Researcher: The target is an RNase III domain-containing protein from Yarrowia, and the sequence shown may be just one domain of it. The binder is a 73-residue minibinder.
Target sequence: MFGRLFIRQLSYQQRRIPRSAILQGPVTLDVLAKDTIRPYGLAESKKDIDALKTSFSDSVSGLDDSLLLQVLTHKSYAGGLPSHNEKLAFVGRKFFPVSVLTSASGDHVKTLEELNFDLSGFAAKNGLEKLVYWNTKGLTNAQPSAKITSASVYALVGAILLKKGEKAAHEFAQKVVQQN
Starting design of the binder: DDELDEDDEDDEDAAGLTPEQRRHRRRLKKLLYRILKRKGPFSEEEISIIIRQIIRFINRYRIDYKRVLDVHQ

The predicted pose of the binder on its target:
Amino acid sequence: MFGRLFIRQLSYQQRRIPRSAILQGPVTLDVLAKDTIRPYGLAESKKDIDALKTSFSDSVSGLDDSLLLQVLTHKSYAGGLPSHNEKLAFVGRKFFPVSVLTSASGDHVKTLEELNFDLSGFAAKNGLEKLVYWNTKGLTNAQPSAKITSASVYALVGAILLKKGEKAAHEFAQKVVQQN
Amino acid sequence: DDELDEDDEDDEDAAGLTPEQRRHRRRLKKLLYRILKRKGPFSEEEISIIIRQIIRFINRYRIDYKRVLDVHQ
């Protein structure tokens, strides 16, 4: 039998290593270490998940911990290997403007740019900057960009829509509009 | 999850749409499907649920489908 163990080692490494970092050698390992410095998982992230539940209480009631962790996980974290929030944020970005159309006296909101909200203000007011997981590149006091925190808010909208329906998602989106 | 709500609301709100609004509704459904399918972690059932929720919302609040379609283009 040829190196079956060798082939299985390669497959295992490919699953754990981002495609862009499928390179052999010490440089690849250094990149991965920086991506995974902060403890991550349902048990490891319990405090972050609980903080999210405290900030949003009724809005996120009924959402399981794995979904809430996914909401907090940006696609840049750990090379995108964990379930991350990019597609949930897409859902939220498609629903949120429609929710805004109901509360706007603006019969005249016409462009994507006028409805492409930066939600990082809401994220900051609710402490999301400290909860999100993203590629800090090993920096100790790095702050997530506005795009990263805004994406987590949109992802929460998408998660609520998926699991709790349009009425609950609208109620949360209206809170976002008011506090952003 | 066996839901009755979507059938009841679609029937009522669809009866009130003009042919043009129904065309825009169809275009919006197709657009959302393509967006969600492209890279979604979502199953076909989840995609159907998400689209149904958005359509129900539009109908409930009587939002113009053309405005929603324009926002997403």
């Amino acid at each position: 039998m040829f190196g079956r163990l060798f082939i299985r080692q390669l497959s295992y490494q490919q699953r754990r290593i981002p495609r862009s970092a499928i390179l052999q050698g010490p440089v690849t390992l250094d990149v991965l270490a920086k991506d995974t410095i902060r403890p991550y998982g349902l048990a490891e992230s319990k405090k972050d998940i609980d903080a999210l539940k405290t900030s949003f209480s009724d809005s996120v009631s009924g959402l399981d911990d794995s979904l809430l962790l996914q909401v907090l996980t940006h696609k840049s974290y750990a090379g995108g290997l964990p379930s991350h929030n990019e597609k949930l944020a897409f859902v939220g970005r498609k629903f949120f403007p429609v929710s805004v159309l109901t509360s706007a006296s603006g019969d005249h909101v016409k462009t994507l740019e006028e409805l492409n909200f930066d939600l990082s203000g809401f994220a900051a007011k609710n402490g999301l900057e400290k909860l999100v997981y993203w590629n800090t590149k090993g920096l100790t006091n790095a702050q997530p960009s506005a795009k990263i925190t805004s994406a987590s808010v949109y992802a929460l909208v998408g998660a609520i829509l998926l699991k709790k329906g349009e009425k609950a998602a609208h109620e949360f989106a209206q809170k976002v509009v008011q506090q952003n | 999850d066996d839901e009755l709500d979507e059938d009841d609301e679609d029937d009522e709100d669809a009866a009130g749409l003009t042919p043009e609004q129904r065309r825009h509704r169809r275009r919006l459904k197709k657009l959302l499907y393509r967006i969600l399918k492209r890279k979604g972690p979502f199953s076909e059932e989840e995609i159907s649920i998400i689209i149904r929720q958005i359509i129900r919302f539009i109908n409930r609040y009587r939002i113009d489908y053309k405005r929603v379609l324009d926002v997403h283009q």
How does this design sit on the target?

Modeller: Everything I describe, structures and changes in binding alike, is a model's prediction and not an experimental observation. In the computed pose, three binder helices and the loops between them do the work. Helix 3 is central. Its F57 reaches the target's F95, V98, S99, T102, E166 and H170, I50 lies against V91 and L162, and R60 forms a salt bridge with E166. The side chain of Q53 H-bonds to the backbone of E166. On helix 2, L32 and I35 rest on the target's K94. The loop after it places P41 and F42 at K87. A second loop puts I63 against L101 and T102, and helix 4 adds V68 at V98 and V71 at P97 and L115. So the target offers a greasy surface with charged residues around it.

Researcher: The first variant combines three swaps: I63->Y in the loop, L32->F on helix 2 and D70->F on helix 4. What happens?

Modeller: It is predicted to bind worse, so the starting design remains the working design. Before the swaps, I63 touches the target's L101 and T102, L32 lies on K94, and D70 only grazes L112. The model gives no dependable pose for the variant, so its new contacts can't be read. All three swaps bring in bulky aromatics, and one of them may fit poorly, but the trial can't say which.

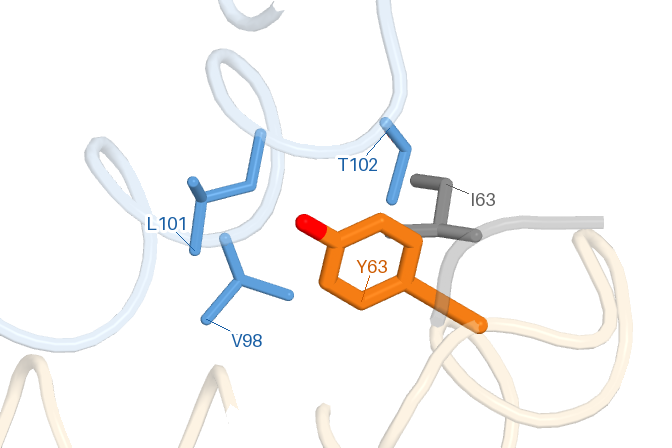
Close-up of I63->Y near the target's V98, L101 and T102, with the old side chain in gray, the new one in orange and the target's residues in blue. Each close-up shows one of several predicted models, with close polar atoms joined by dashes; the text goes by what most predictions agree on, which may be fewer bonds.

Researcher: Next, from the same design: Q53->F and I58->R on helix 3, with I63->V in the loop.

Modeller: This variant is predicted to bind far worse, and none of it is kept. Q53 starts out packed against the target's L161, G165 and E166, with its side chain H-bonded to the backbone of E166. Phenylalanine can't make that side-chain H-bond. I58 sits at the edge of V98, where arginine would bring charge to a nonpolar neighbour. Either could plausibly hurt, but the pose is again unreliable and the swaps came together.

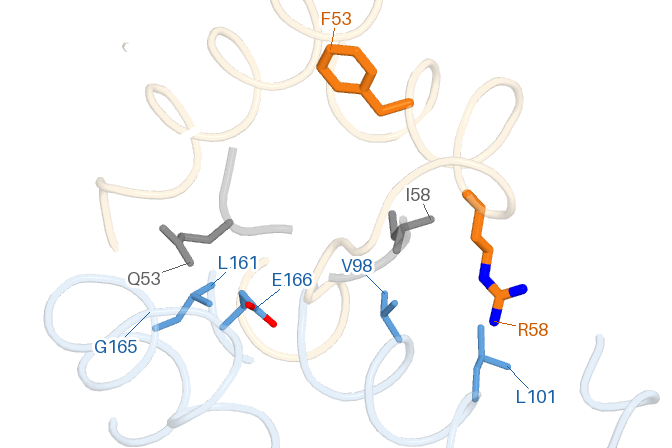
Q53->F and I58->R, with the variant laid onto the earlier design's pose, near the target's V98, L101, L161, G165 and E166.

Researcher: Now a single swap on helix 2, L36->V. It only trims a greasy side chain.

Modeller: Even so, it is predicted to be damaging, and L36 stays. In the working design L36 makes only slight contact with the target's V91. Valine is smaller, so it probably covers less of the nonpolar surface there. That is an inference, since the variant's own pose is too uncertain to show what is lost.

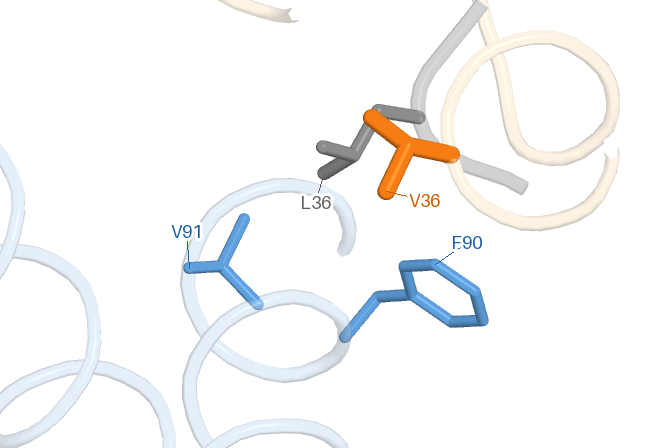
L36->V, near the target's F90 and V91.

Researcher: What about I49->F and I50->K on helix 3, together with I63->L in the loop?

Modeller: Together they are predicted to bind far worse, and the working design is unchanged. I50 packs against the target's V91 and L162, while I49 just brushes L162. Putting a lysine at 50 sets a positive charge against two nonpolar residues, which is a likely problem. No trustworthy pose confirms it, though, and I49->F or I63->L could share the blame.

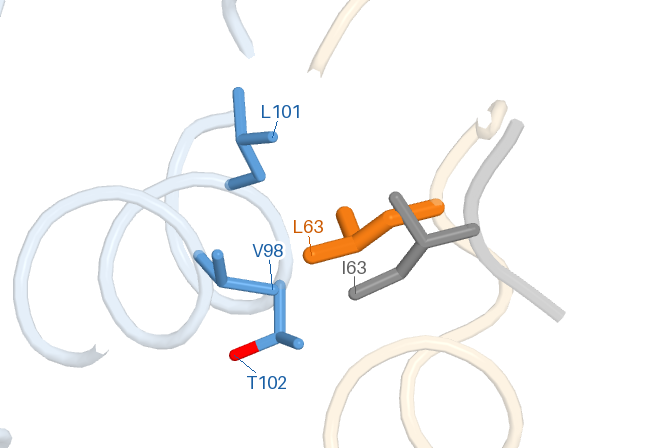
I63->L, with the variant laid onto the earlier design's pose, near the target's V98, L101 and T102.

Researcher: Then one swap in the loop after helix 2: P41->M.

Modeller: It is predicted to bind far better, so M41 is carried forward into a new working design. P41 touches only the target's K87. M41 keeps that contact, adds E86, and its backbone H-bonds to K87. Nearby, the binder's K39 now forms a salt bridge with E86. Methionine's longer nonpolar side chain probably offers more contact surface than proline's compact ring.

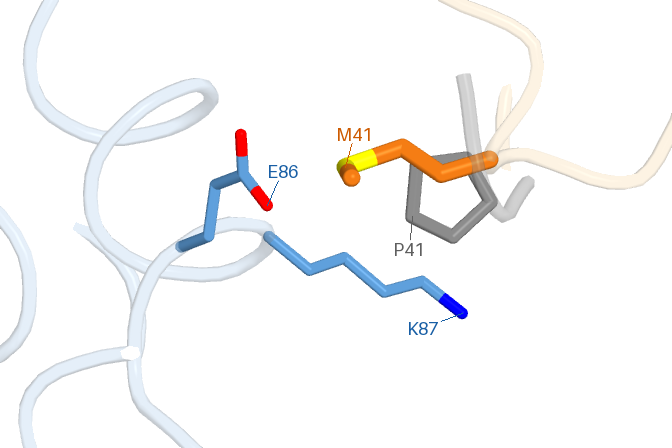
P41->M, with the old binder laid onto the new pose, near the target's E86 and K87.

Researcher: Building on M41, the next variant has I35->Q on helix 2, I63->L in the loop and V71->L on helix 4.

Modeller: The trio is predicted to be advantageous, and all three swaps join the working design. I35 packs on the target's F90, whereas Q35 turns to K94, packing on it and H-bonding to it. L63 keeps the same partners, L101 and T102. L71 holds on to P97, L101 and L115, adds T111 and L112, and forms a backbone-to-backbone H-bond with L112. Elsewhere, K39 now packs on E86, R60 on E166, and Y61 H-bonds to H170. The larger leucine at 71 may well help on this nonpolar patch, but the gain belongs to the set.

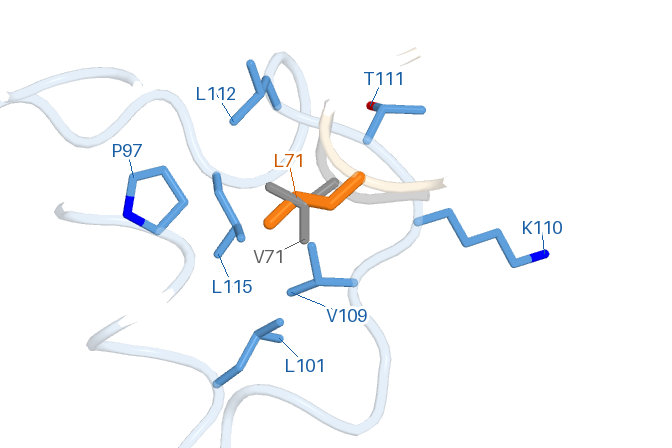
V71->L, near the target's P97, L101, V109, K110, T111, L112 and L115.

Researcher: K39 on helix 2 now has a salt bridge. What if it becomes an aromatic, K39->F?

Modeller: The swap is predicted to be tolerated, with binding about the same, so K39 stays. K39 pairs with the target's E86 and packs on E86 and F90. F39 gives up the salt bridge but packs on E86, K87 and F90, while M41 loses its contact with E86. The aromatic ring's extra contact may roughly repay the lost charge pairing.

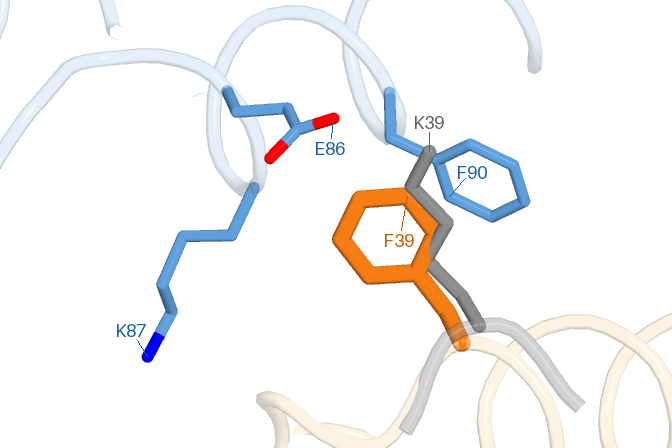
K39->F, near the target's E86, K87 and F90.

Researcher: Three at once from the working design: E46->A and F57->M on helix 3, and R67->Q on helix 4.

Modeller: Binding is predicted to be worse, and none of the three is adopted. E46 has a salt bridge with the target's K87, and A46 has no steady contact at all. M57 still packs on F95, S99, E166 and H170 but loses V98 and T102. Q67 packs on L101, where R67 had only grazed L101, G106 and V109. M41's backbone H-bond to K87 also goes, as do R60's packing on E166 and V68's on V98. Losing a charge pair and a large aromatic ring together is a reasonable explanation, though the swaps can't be separated.

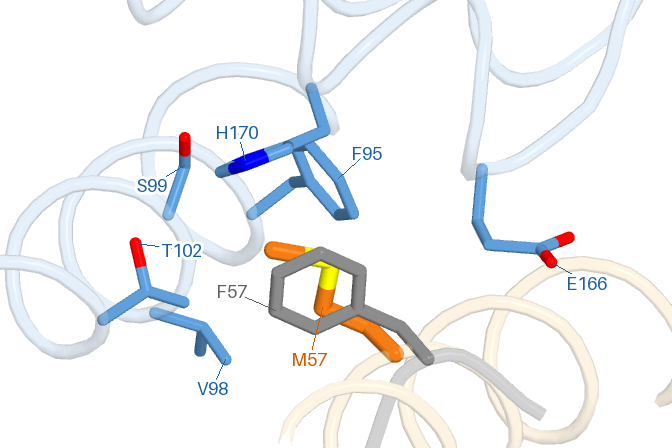
F57->M, near the target's F95, V98, S99, T102, E166 and H170.

Researcher: And H72->D, alone, near the end of helix 4?

Modeller: That is predicted to make little difference, and H72 is retained. The histidine side chain H-bonds to the backbone of the target's K94 and packs on K94 and L112. D72 merely skims those two residues. Losing so much contact at so little predicted cost suggests that this position contributes little.

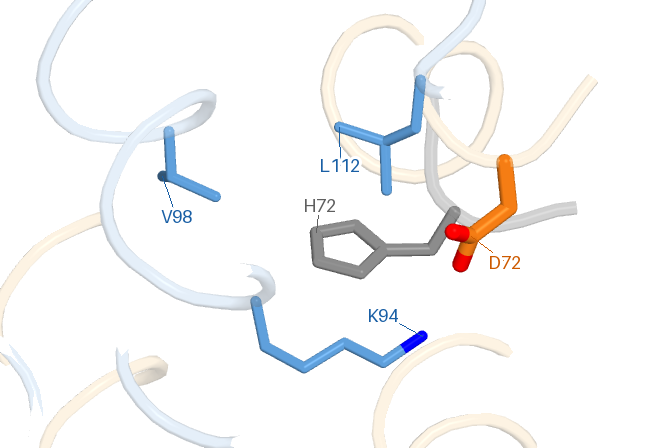
H72->D, near the target's K94, V98 and L112.

Researcher: The next variant swaps L36->F on helix 2, Y61->H on helix 3 and R67->E on helix 4.

Modeller: Taken together these are predicted to be tolerated, with no real change, so the working design stands. L36 packs on the target's F90, and F36 reaches V91 and K94 as well. H61 keeps Y61's packing on T102 and H170 but not its H-bond to H170. E67 grazes only L101, and R60 gains packing on K167. The larger nonpolar side chain at 36 may offset the small losses elsewhere.

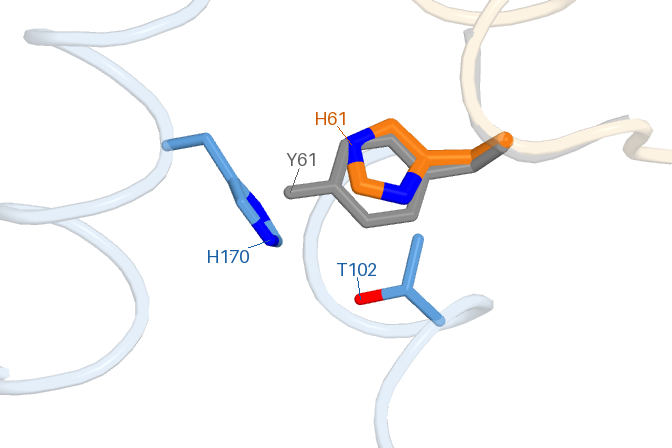
Y61->H, near the target's T102 and H170.

Researcher: K39->F again, this time with R60->A on helix 3 and V68->Y on helix 4.

Modeller: This combination is predicted to bind far worse, and it is dropped. F39 makes the same contacts as it does alone, where it is tolerated, so suspicion moves to the other two swaps or to the combination. R60 packs on the target's E166 and forms a salt bridge with it, and A60 makes no steady contact. Y68 keeps V98 and adds L101. Q35 loses its packing on K94, M41 on E86 and Q53 on G165. Losing R60's charge is a likely part of the cost, but V68->Y isn't cleared.

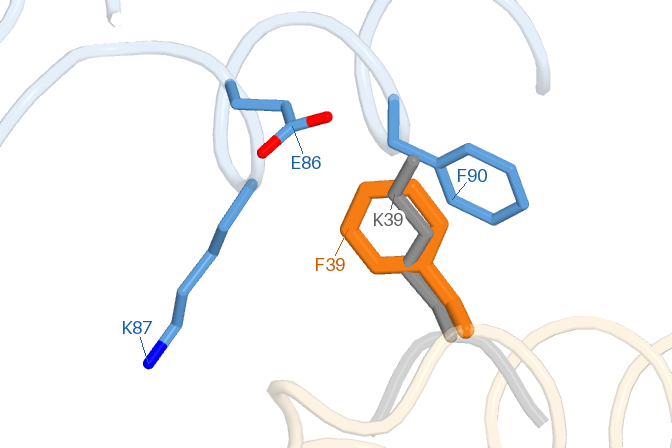
K39->F, in the variant that also carries R60->A and V68->Y, near the target's E86, K87 and F90.

Researcher: F42 in the loop looks like a solid greasy contact. What does F42->D do on its own?

Modeller: It is predicted to bind about as well as before, and F42 is kept. F42 packs on the target's K87, F90 and V91, and D42 has no steady contact. M41 also loses its contact with E86 and its backbone H-bond to K87, and Q35 moves from K94 to F90. In return, G40's backbone H-bonds to K87 and E46 packs on L162. Those replacements may compensate, but the contacts alone don't fully explain so small an effect.

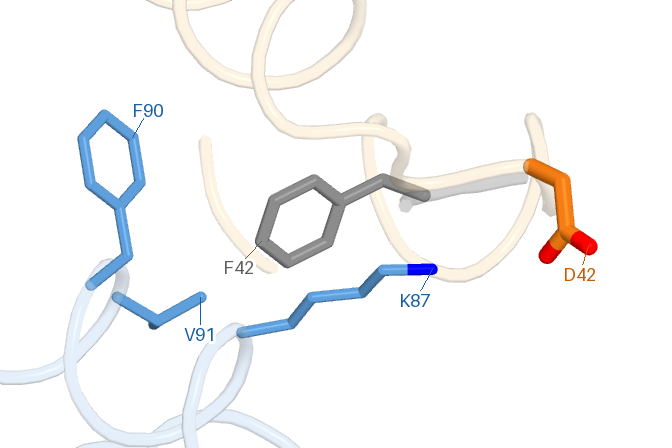
F42->D, near the target's K87, F90 and V91.

Researcher: Back to helix 3, with the single swap Q53->R.

Modeller: No clear change is predicted, so Q53 remains. R53 still packs on the target's L161, G165 and E166. Its side chain now H-bonds to the backbone of L161 and L162 instead of E166. Meanwhile R60 loses both its packing and its salt bridge with E166, and Y61 loses its H-bond to H170. The new polar contacts seem to balance the lost ones.

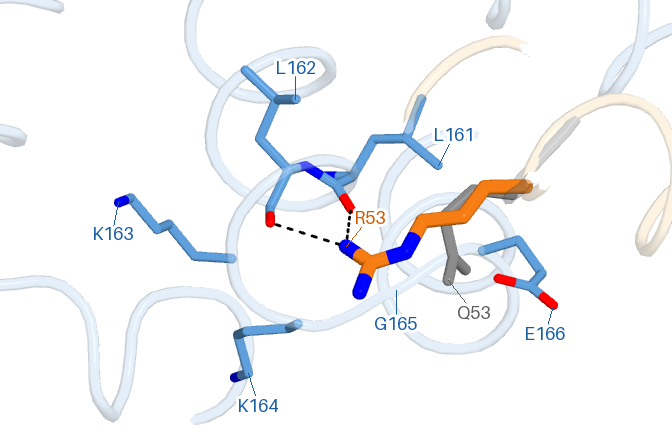
Q53->R, near the target's L161, L162, K163, K164, G165 and E166.

Researcher: What about K39->R on helix 2, I58->V on helix 3 and L71->K on helix 4?

Modeller: The variant is predicted to bind worse, and the working design is unchanged. R39 keeps the salt bridge with the target's E86 and the packing on F90, and V58 still just brushes V98. The big change is at 71, where lysine keeps only L101 and gains a salt bridge with E113. It gives up P97, T111, L112, L115 and the backbone H-bond with L112. Q53 and R60 lose packing as well. A charged side chain probably suits this nonpolar patch poorly, though the other swaps can't be ruled out.

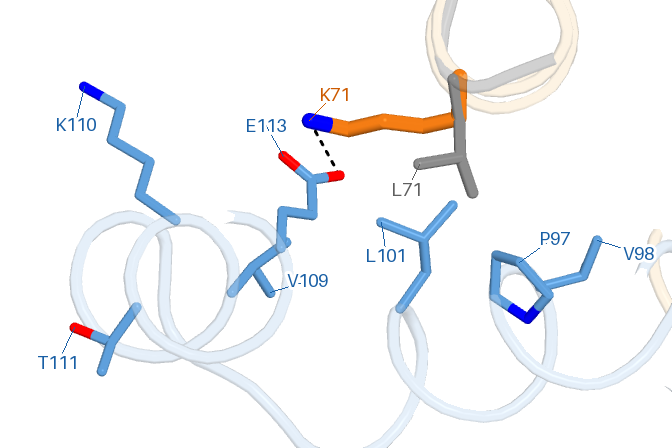
L71->K, near the target's P97, V98, L101, V109, K110, T111 and E113.

Researcher: Now L32->Y on helix 2, E46->I on helix 3 and V68->M on helix 4.

Modeller: Together they are predicted to be damaging, and none is taken up. I46 loses the salt bridge with the target's K87 and finds no steady contact. Y32 only skims V98, as L32 had skimmed K94. M68 keeps V98 and adds L101. L71 shifts, gaining V109 and K110 but losing P97, while Y61 loses its H-bond to H170. The missing charge pair at 46 is the plainest candidate, not a proven cause.

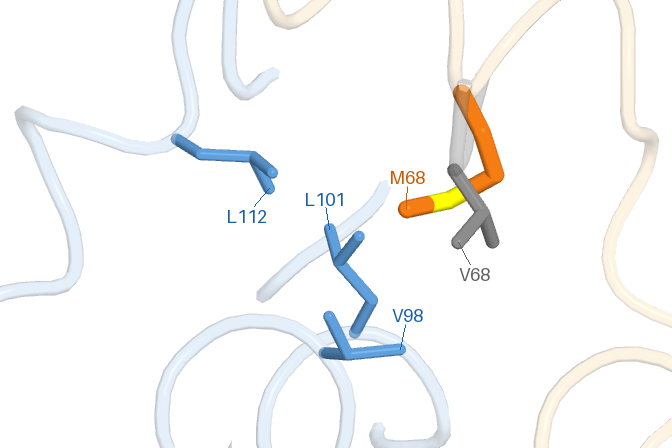
V68->M, near the target's V98, L101 and L112.

Researcher: Another set: E46->M on helix 3, with R67->Q and L71->Y on helix 4.

Modeller: Binding is again predicted to be worse, and the working design holds. M46 loses the salt bridge and just grazes the target's K87 and L162. Y71 packs on P97 and L112 but drops L101, T111, L115 and the backbone H-bond. Q67 has no steady contact. L63 gains V98, but M41's backbone H-bond to K87 and Y61's H-bond to H170 disappear. The bulkier, more polar tyrosine may fit this patch less well than leucine, though it shares the result with the other swaps.

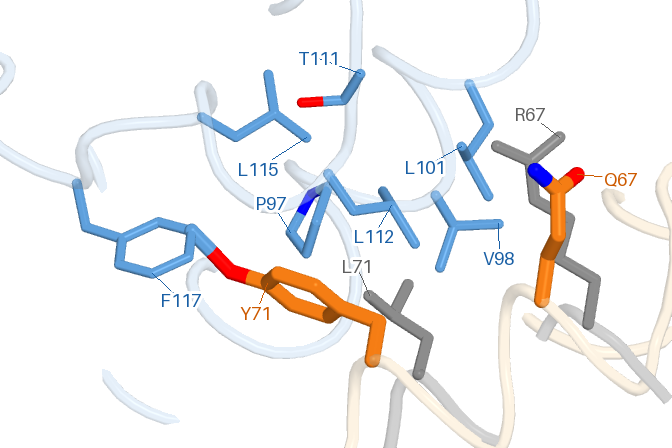
L71->Y and R67->Q, near the target's P97, V98, L101, T111, L112, L115 and F117.

Researcher: Does Q35 need to be polar? Try Q35->V on its own.

Modeller: Apparently not: the swap is predicted to be tolerated, with binding about level, and Q35 stays. V35 loses the H-bond and the packing on the target's K94, and only brushes F90 and K94. L71 also loses its packing on L112. The H-bond to K94 therefore seems to add little.

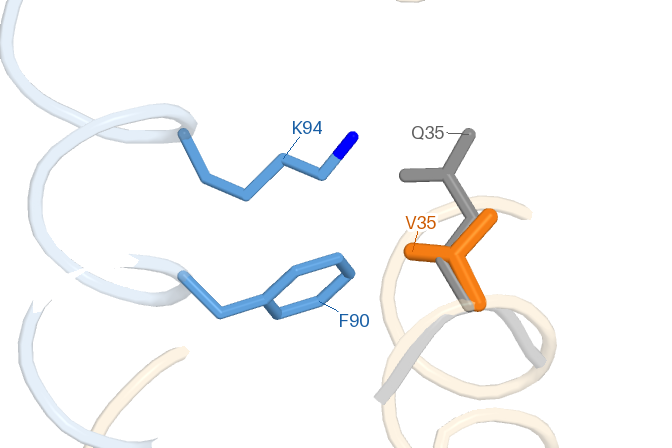
Q35->V, near the target's F90 and K94.

Researcher: And H72->S, also alone?

Modeller: It too is predicted to bind about the same, and it isn't carried forward. S72 has no steady contact, so the histidine's H-bond to the backbone of the target's K94 and its packing on K94 and L112 all go. As with aspartate here, losing them costs little in the model.

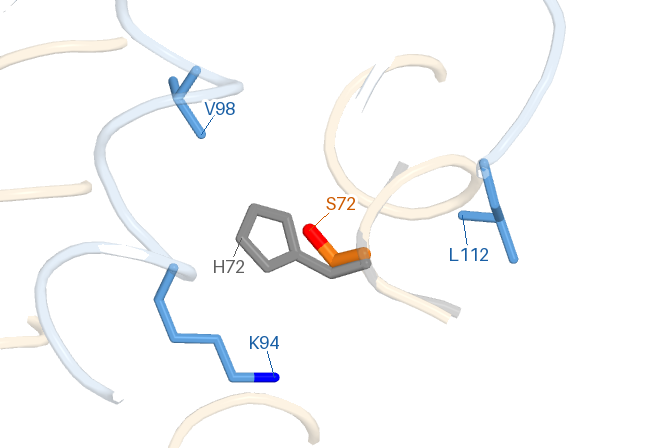
H72->S, near the target's K94, V98 and L112.

Researcher: Which design comes out best overall, then?

Modeller: The working design with four swaps from the start: I35->Q, P41->M, I63->L and V71->L. It is predicted to bind far better than the starting design.
Final design: DDELDEDDEDDEDAAGLTPEQRRHRRRLKKLLYRQLKRKGMFSEEEISIIIRQIIRFINRYRLDYKRVLDLHQ

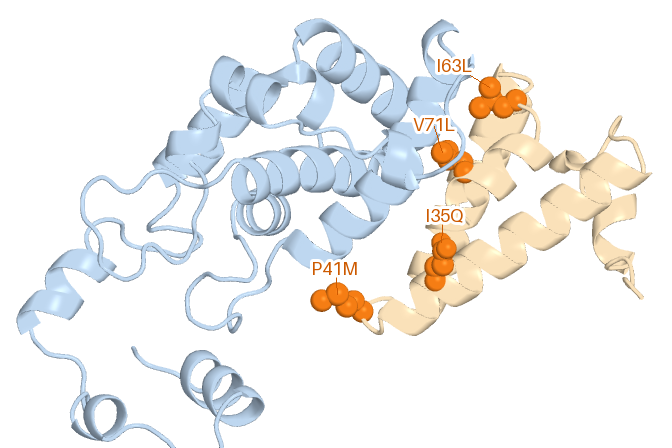
The whole final complex, with the target in pale blue, the binder in pale orange and the side chains that differ from the start as orange spheres.

Researcher: What does this target want from a binder?

Modeller: The predictions favor nonpolar side chains over the target's greasy surface, with charges matched at its edges. The clearest single lesson is position 41, where methionine beside E86 and K87 is much preferred to proline. Position 36 wants a full-sized greasy side chain: valine alone is predicted to hurt, while phenylalanine is tolerated in company. At 71, leucine suits the patch around P97, L101, L112 and L115, and both variants replacing it, with lysine or tyrosine, fare worse, though never alone. Leucine at 63 works in the best design.

On helix 3, it seems wise to keep I50 and F57 against the nonpolar surface, E46 facing K87 and R60 facing E166. Every variant that changes one of these is predicted to be worse, but always with other swaps present, so the support is indirect. Avoid placing a charge against the nonpolar surface, as at 50, 58 or 71, with the same caution.

Other positions are more forgiving. K39->F, F42->D, Q53->R, Q35->V and both swaps at H72 are each tolerated alone. A contact visible in a model isn't necessarily one that predicted binding depends on.